Designing a minibinder against a RuvA C-terminal domain protein

The target is the Holliday junction DNA helicase RuvA C-terminal domain-containing protein from Flavobacteriales.

Target sequence: MGAKTAQRIIVDLQDKLGKSSDVKISAVVNNKVKDETLSALTMLGFNKNQAEKTVVKILKSNPEINVEQAIKEALKLL

Starting binder sequence: MTEEKDRVSKYVKAFLNFIEKYRKRKGGGGSEEIEELAREAVEVVYRKAEQGNADEVLDVLSKALARIVRIISKKQ

Predicted starting complex, target first:
Amino acid sequence: MGAKTAQRIIVDLQDKLGKSSDVKISAVVNNKVKDETLSALTMLGFNKNQAEKTVVKILKSNPEINVEQAIKEALKLL
Amino acid sequence: MTEEKDRVSKYVKAFLNFIEKYRKRKGGGGSEEIEELAREAVEVVYRKAEQGNADEVLDVLSKALARIVRIISKKQ
Repeated sequence: MGAKTAQRIIVDLQDKLGKSSDVKISAVVNNKVKDETLSALTMLGFNKNQAEKTVVKILKSNPEINVEQAIKEALKLL
Repeated sequence: MTEEKDRVSKYVKAFLNFIEKYRKRKGGGGSEEIEELAREAVEVVYRKAEQGNADEVLDVLSKALARIVRIISKKQ
């Protein structure tokens, strides 16, 4: 009983460390695009919470979208 | 008449209102780059609006906004 539990914990940590490395790089790029896009939308007077939800949805659908296109897509949805 | 034209007109007005408020707040001193971008964007927007192409107007606005955001971020 104890040996199986300890073995599972070690494997889970190894998986998370490996995946964390790759996700970190993507998360940094997406955060920059998200922040700049949200800034543009709030400058136009959109509600910050509503605009953020829209931007997150756009980034999930198209993770490689740039800031210019993200703003354009958000304006179509808002 | 068209819903898309009404939406585009709304966003053009919002952009112009932002530029006017920004100029008022700065007193004209720190925003020469933003004013030039805004003037160029407005000129292109009028031309595209005359052609009736709402998608191209949104394209110009989104590019202008992205550039303005980057300029403001540098000045922090």

All structures and binding effects described here are predicted by computation, and none has been measured in a laboratory.

The first trial introduces R7Q/L58F, which is predicted to be an affinity-reducing change. Leu58, on the binder's third helix, lies against target Lys72 and Leu75, whereas Phe58 meets target Lys76 instead. Binder position 7, on the first helix, only grazes the target with either side chain. The displaced packing at position 58 is therefore the likelier cause, and the starting design remains the running best.

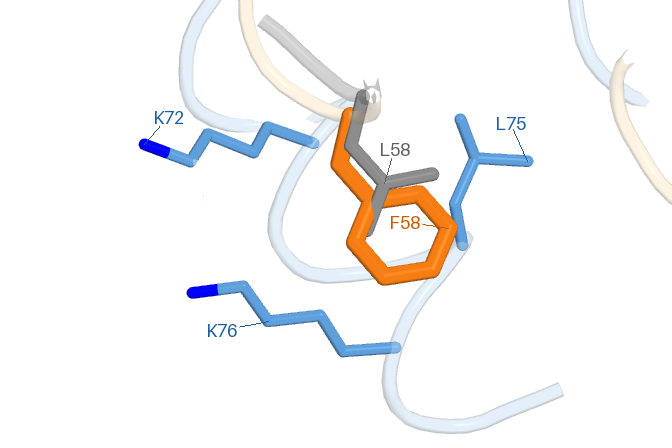
L58F near target Lys72, Leu75 and Lys76, with the old side chain gray, the new one orange and target residues blue. In every panel, a dashed line is a polar contact in that particular model; only those that persist from model to model count as bonds in the text.

The interaction made by the R7A/Y11I variant is predicted to keep roughly the strength of the running best. On the binder's first helix, Ala7 loses touch with the target. Ile11 still contacts target Leu75 but gives up the tyrosine's hydrogen bond to that residue's backbone and its contact with target Phe46. A new contact between binder Leu58 and target Lys76 may compensate. Neither substitution is kept.

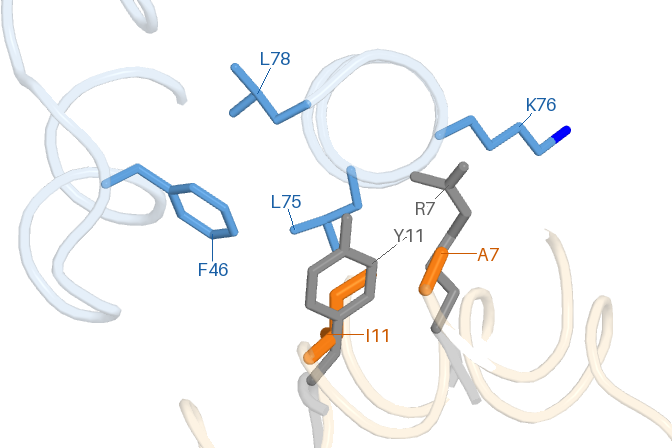
Y11I and R7A beside target Phe46, Leu75, Lys76 and Leu78.

For the R7A/F15R/L58A variant, the predicted affinity declines sharply. No reliable bound structure emerges, and the variant is dropped. Binder Phe15, on the first helix, previously touched target Leu44, and arginine brings a charge to that nonpolar contact. Ala58 removes most of the side chain that met target Lys72 and Leu75. Either change could be responsible.

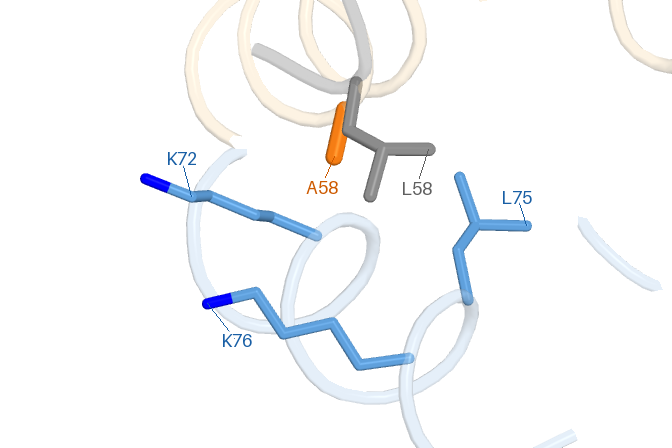
L58A with target Lys72, Leu75 and Lys76.

The prediction suggests that V12A/V42A/V45I, placed in the running best, is largely inconsequential for binding. These positions, on the binder's first and second helices, have no lasting contact with the target. Elsewhere, binder Leu61 gains contact with target Leu75, while binder Asp55 loses its salt bridges to target Lys72 and Lys76 and binder Asp59 stops packing against that same Lys72. The effects may offset one another, and the substitutions are not retained.

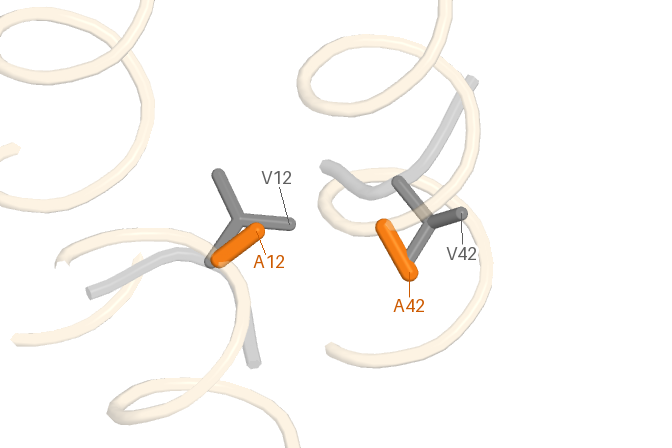
V12A and V42A, with no target residue close enough to show.

For the binder in complex with the target, F18Y/D55F is computed to be about affinity-neutral. Tyr18, on the binder's first helix, preserves an aromatic contact with target Met43. On the third helix, Phe55 replaces salt bridges to target Lys72 and Lys76 with packing against Lys76. Lysine has a long hydrocarbon stem, which may explain why a ring can stand in for an acid. The running best is unchanged.

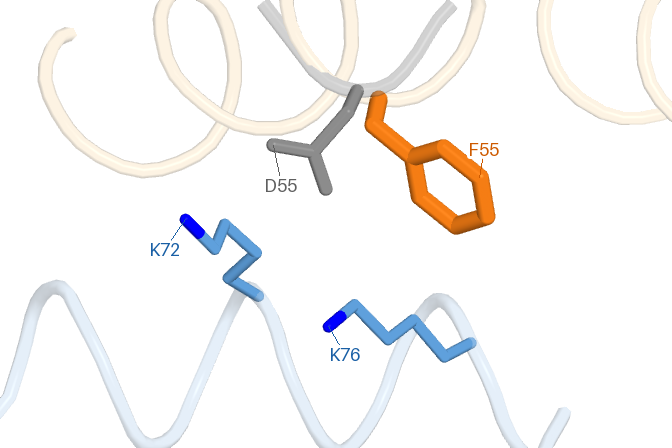
D55F beside target Lys72 and Lys76.

The modelled interaction of the R7L/S62T/A66Y variant loses strength against the running best. Binder Leu7 rests on target Leu75 and Lys76, and Tyr66, on the third helix, reaches target Val67 as well as Glu68. Binder Thr62 still meets target Ile71 and Lys72 but lacks the serine's hydrogen bond to the target Glu68 backbone. The binder also shifts, and its Tyr11 loses target Phe46 and the bond to target Leu75. Added bulk may disturb a close fit, and the variant is set aside.

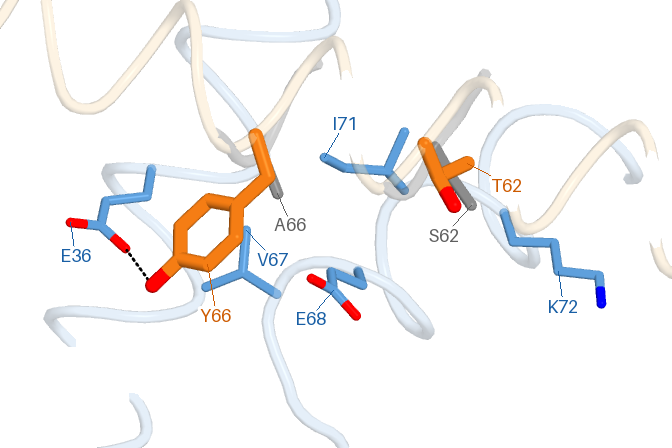
S62T and A66Y among target Glu36, Val67, Glu68, Ile71 and Lys72.

For D59F/S62K, the computed affinity falls steeply. The complex cannot be modelled with confidence, so only the old contacts offer clues. On the binder's third helix, Phe59 cannot reproduce the aspartate's salt bridge to target Lys72, and Lys62 would put a long, positive side chain beside that same lysine. Crowding and repulsion are both plausible, and the pair is discarded.

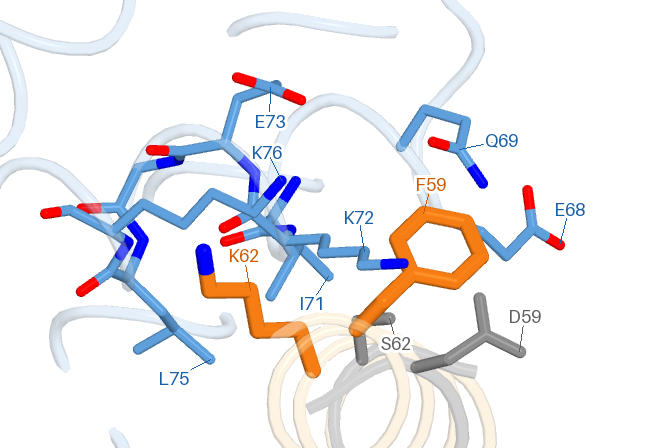
S62K and D59F laid onto the earlier design's pose, near target Glu68, Ile71, Lys72 and Leu75.

Placed in the running best, K63L/L65F/R70Y is predicted to be strongly unfavorable to binding. It yields no dependable binding arrangement and is not kept. On the binder's third helix, Lys63 and Arg70 both engaged target Glu68, the arginine through a salt bridge, while Leu65 lay against target Leu44 and Ile71. The variant removes complementary charge and enlarges a nonpolar side chain at once, so their effects cannot be separated.

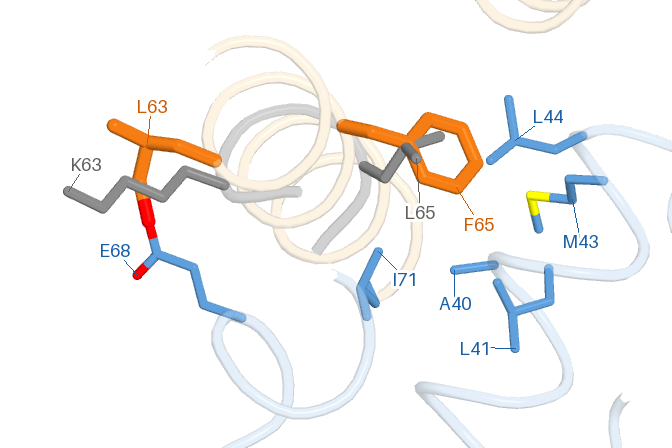
L65F and K63L with target Ala40, Met43, Leu44, Glu68 and Ile71.

S62D/R70P is expected to be a severely affinity-reducing change. The binder's placement becomes uncertain, and the variant is rejected. Binder Asp62 would bring negative charge near target Glu68, just as Pro70 removes the salt bridge to it. Proline also lacks the backbone hydrogen needed for regular helical bonding and may distort the binder's third helix.

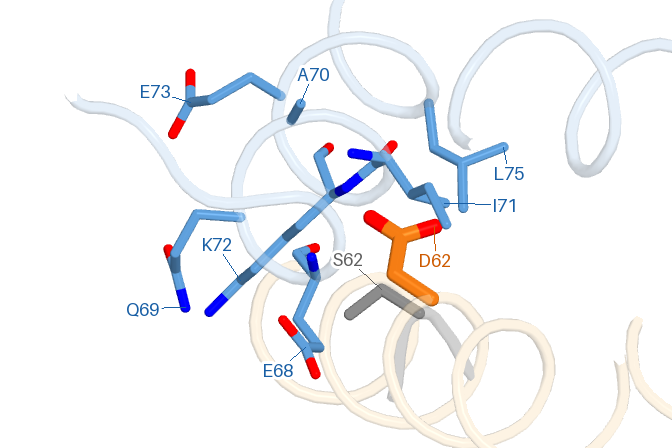
S62D laid onto the earlier design's pose, near target Glu68, Ile71 and Lys72.

The interaction made by the R7K/S73K variant gains predicted strength over the running best. Where binder Arg7 only brushed the end of the target chain, Lys7 hydrogen-bonds to the backbone of target Lys76. On the binder's third helix, Ser73 had no steady partner, but Lys73 forms a salt bridge with target Asp35 and lies against target Glu36. Its length and charge appear to suit this acidic patch, although either substitution could supply the gain. Both are carried forward.

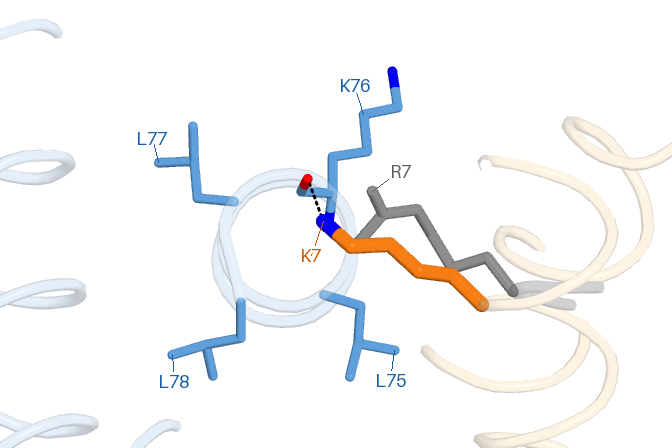
R7K beside target Leu75, Lys76, Leu77 and Leu78.

For the L65E/A66D variant, the predicted affinity drops greatly. No convincing complex is obtained, and the running best stands. Binder Glu65 would place a charge against nonpolar target Leu44 and Ile71, where shedding water is costly, and binder Asp66 would face the like charge of target Glu68. Both mismatches may contribute.

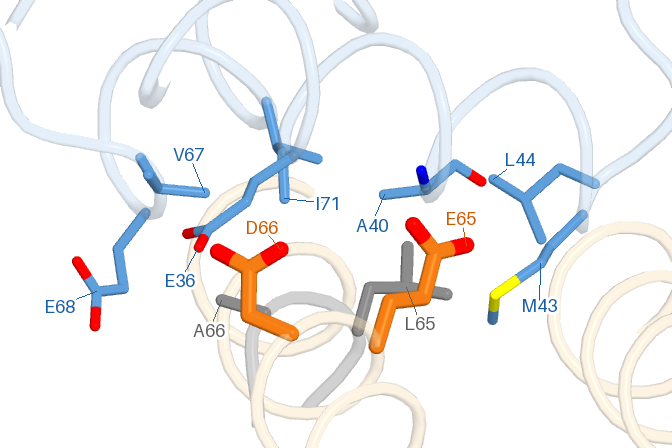
L65E and A66D laid onto the earlier design's pose, near target Leu44, Val67, Glu68 and Ile71.

In the prediction, F18Y/L65H is highly unfavorable to binding. Binder Tyr18 stays on target Met43. Binder His65 contacts target Ala40, Met43 and Leu44 and hydrogen-bonds to the Ala40 backbone, but loses target Ile71. Binder Val69 also parts from target Glu36 and Ser39. Since F18Y was tolerated in an earlier pair, suspicion falls on the polar histidine, whose hydrogen bond may not repay the lost leucine packing. Neither substitution is kept.

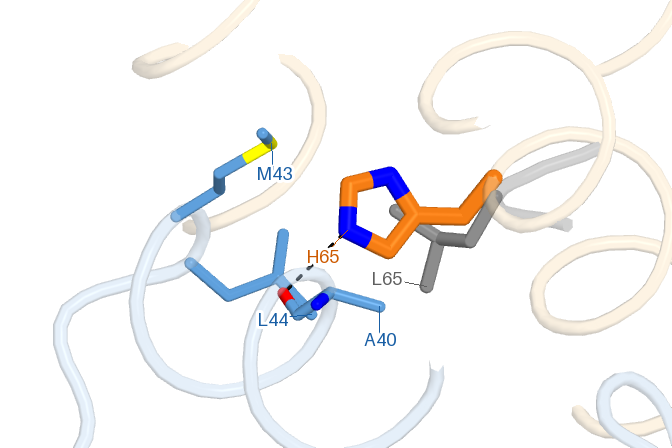
L65H with target Ala40, Met43 and Leu44, the old binder laid onto the new pose.

For the binder in its complex, K13R/G29R/A49M is predicted to be an affinity-enhancing change. The positions lie in the binder's first helix, a loop and the second helix, respectively, and none steadily touches the target before or after. Binder Lys73 even loses its salt bridge to target Asp35, so the contacts do not explain the gain. All three substitutions join the running best.

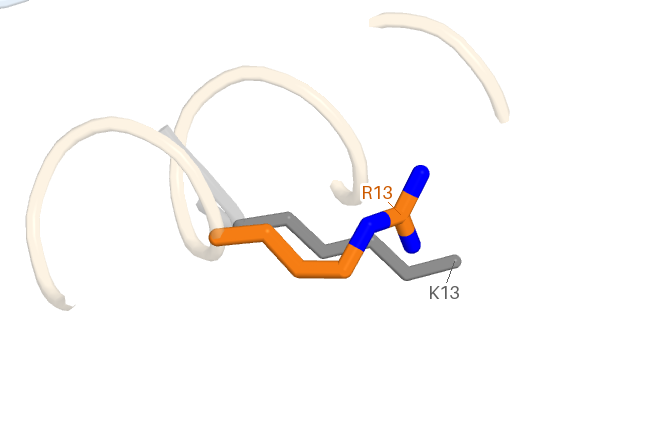
K13R, with no target residue near enough to be drawn.

The computed interaction of the K5L/K21R variant gains strength over the running best. Both positions are on the binder's first helix. Position 5 remains out of contact, while Arg21 lightly touches target Met43, with which the lysine had no steady contact. So marginal a contact is not a clear explanation. The pair is carried forward.

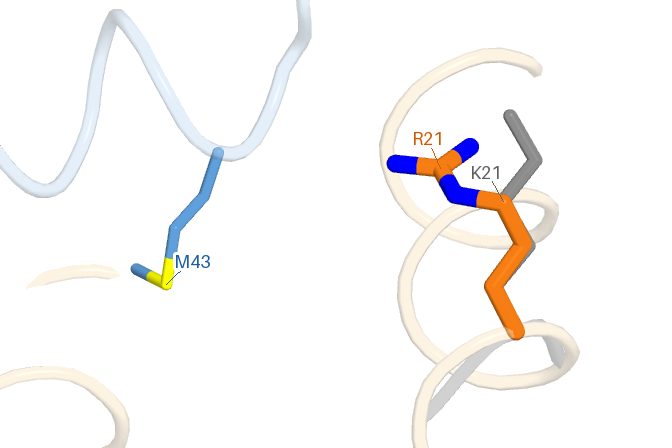
K21R near target Met43, the old binder laid onto the new pose.

For K24R/I68F, the modelled affinity declines sharply. Binder position 24, on the first helix, stays clear of the target. On the third helix, Phe68 presses against target Met43, which the isoleucine only skimmed, while binder Lys7 loses a hydrogen bond that the running best makes to the target Leu75 backbone. The larger ring may alter how the binder sits, though its effect is not isolated. The variant is dropped.

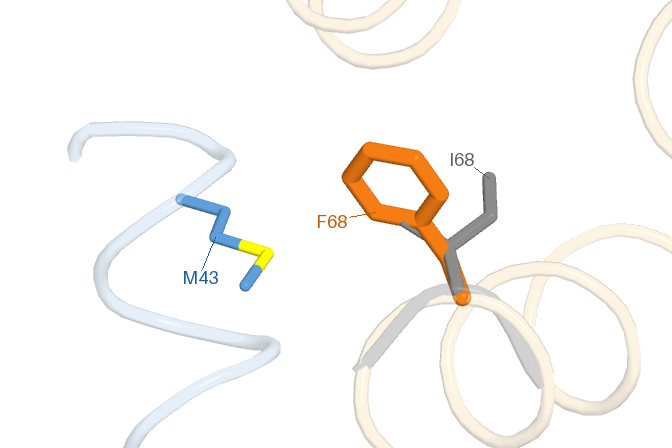
I68F beside target Met43.

When placed in the running best, D55Y/V69L is predicted to be very unfavorable to binding. Binder Val69, on the third helix, fits against target Glu36, Ser39, Ala40 and Met43, but Leu69 retains only Ala40 and Met43. Binder Tyr55 trades the aspartate's salt bridges for packing against target Lys76, and binder Leu58 and Ser62 lose interactions with target Lys72. A ring at position 55 was tolerated earlier, which points tentatively to the longer leucine. Neither substitution is retained.

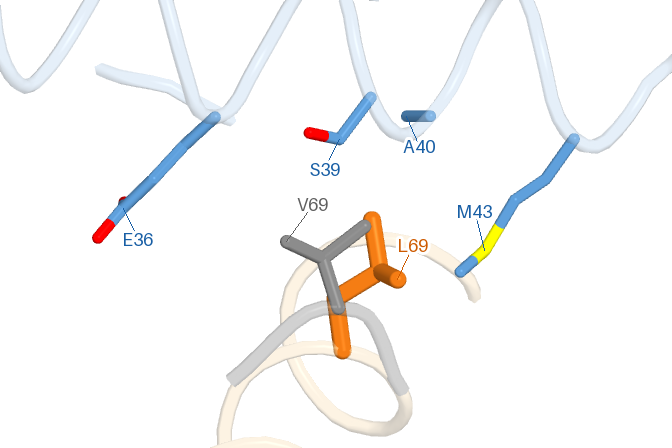
V69L among target Glu36, Ser39, Ala40 and Met43.

E50R/K75A is computed to be an essentially affinity-neutral change. These positions, on the binder's second and third helices, make no persistent target contact in either form, which probably explains why their charges matter little. The running best stays as it is.

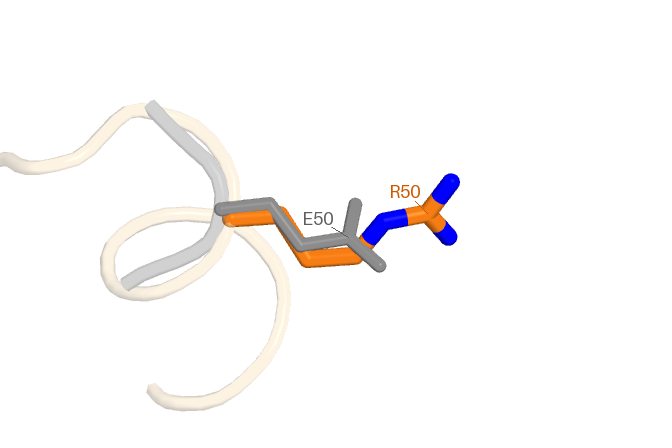
E50R, with no target residue within drawing range.

The interaction made by the V69H/K73Y variant is predicted to lose much strength against the running best. Binder His69 hydrogen-bonds to target Ser39 but abandons target Ala40 and Met43. In the running best, Lys73 again has its salt bridge to target Asp35, along with packing against target Glu36 and a hydrogen bond to target Ser39, whereas Tyr73 merely grazes that serine. Losses of nonpolar fit and charge pairing may both count, and the pair is discarded.

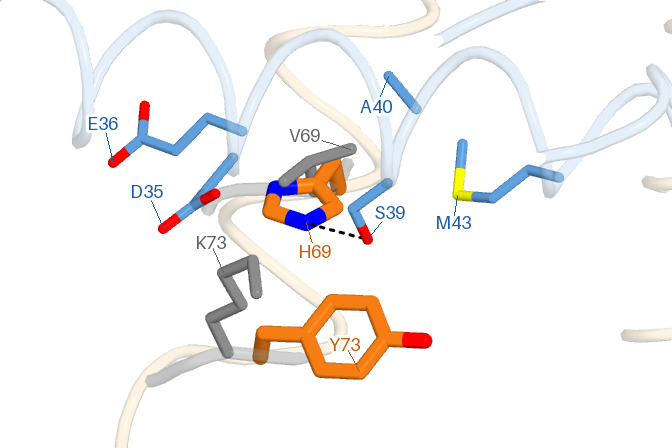
V69H and K73Y with target Asp35, Glu36, Ser39, Ala40 and Met43.

For the F18L/E32R/I68F variant, the predicted affinity declines. Binder Leu18 and Phe68 both contact target Met43, and Arg32, on the second helix, has no target partner. However, binder Val69 loses target Met43, binder Lys73 stops packing against target Glu36, and binder Ser62 loses its bond to the target Lys72 backbone. As before, Phe68 accompanies losses elsewhere, suggesting that its bulk disturbs the fit. The variant is not kept.

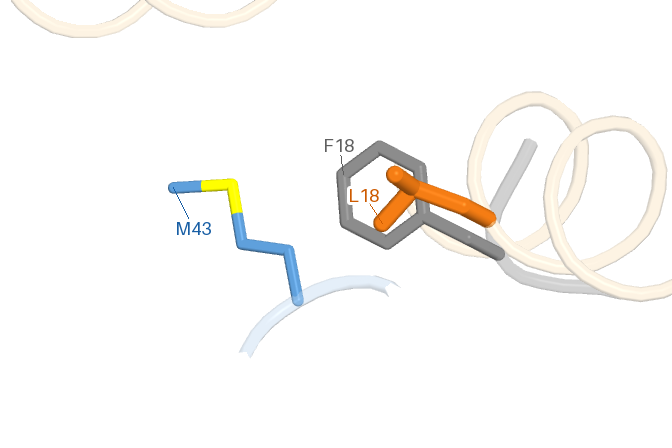
F18L beside target Met43.

The best design overall carries K5L/R7K/K13R/K21R/G29R/A49M/S73K. It is predicted to bind far better than the starting design, and its interface is modelled with confidence.

Final binder sequence: MTEELDKVSKYVRAFLNFIERYRKRKGGRGSEEIEELAREAVEVVYRKMEQGNADEVLDVLSKALARIVRIIKKKQ

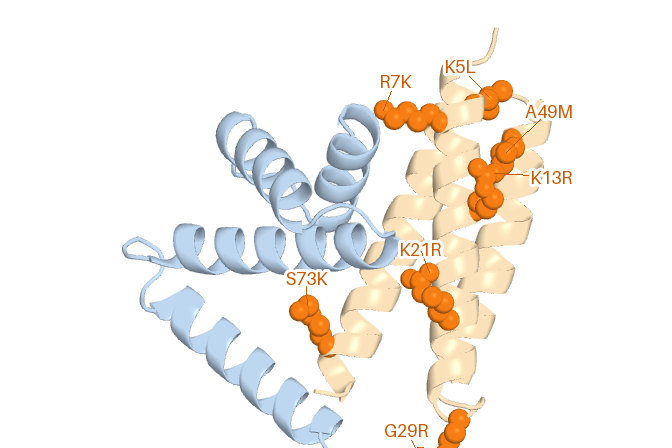
The whole final complex, with the target pale blue, the binder pale orange and side chains that differ from the start as orange spheres.

Against this target, the predictions favor a closely fitting, nonpolar face on the binder's third helix: Leu58 against target Lys72 and Leu75, Leu65 against target Leu44 and Ile71, and compact Val69 against target Glu36, Ser39, Ala40 and Met43. Between them, small residues are favored, with binder Ser62 bonding to the target backbone and Ala66 lying against target Glu68. The binder's first helix adds Tyr11, Ala14 and Phe18 over target Phe46, Leu44 and Met43, respectively, with apparent tolerance for isoleucine at 11 and tyrosine at 18.

Around this center, the predictions favor complementary charge. Binder Asp55 and Asp59 face the target's Lys72 and Lys76 patch, although position 55 can accept phenylalanine. Binder Arg70 and Lys73 pair with target Glu68 and Asp35, respectively, and binder Lys7 reaches the backbone of target Leu75 and Lys76. Some predicted gains come from positions with little or no target contact and remain unexplained.

Because the substitutions were made in groups, the lesson for any one position is an inference. With that limit, the predictions favor avoiding polar or charged residues at binder position 65, extra bulk at 62, 66, 68 and 69, large size changes at 58, proline within the third helix, and removal of the charges at 59, 70 and 73.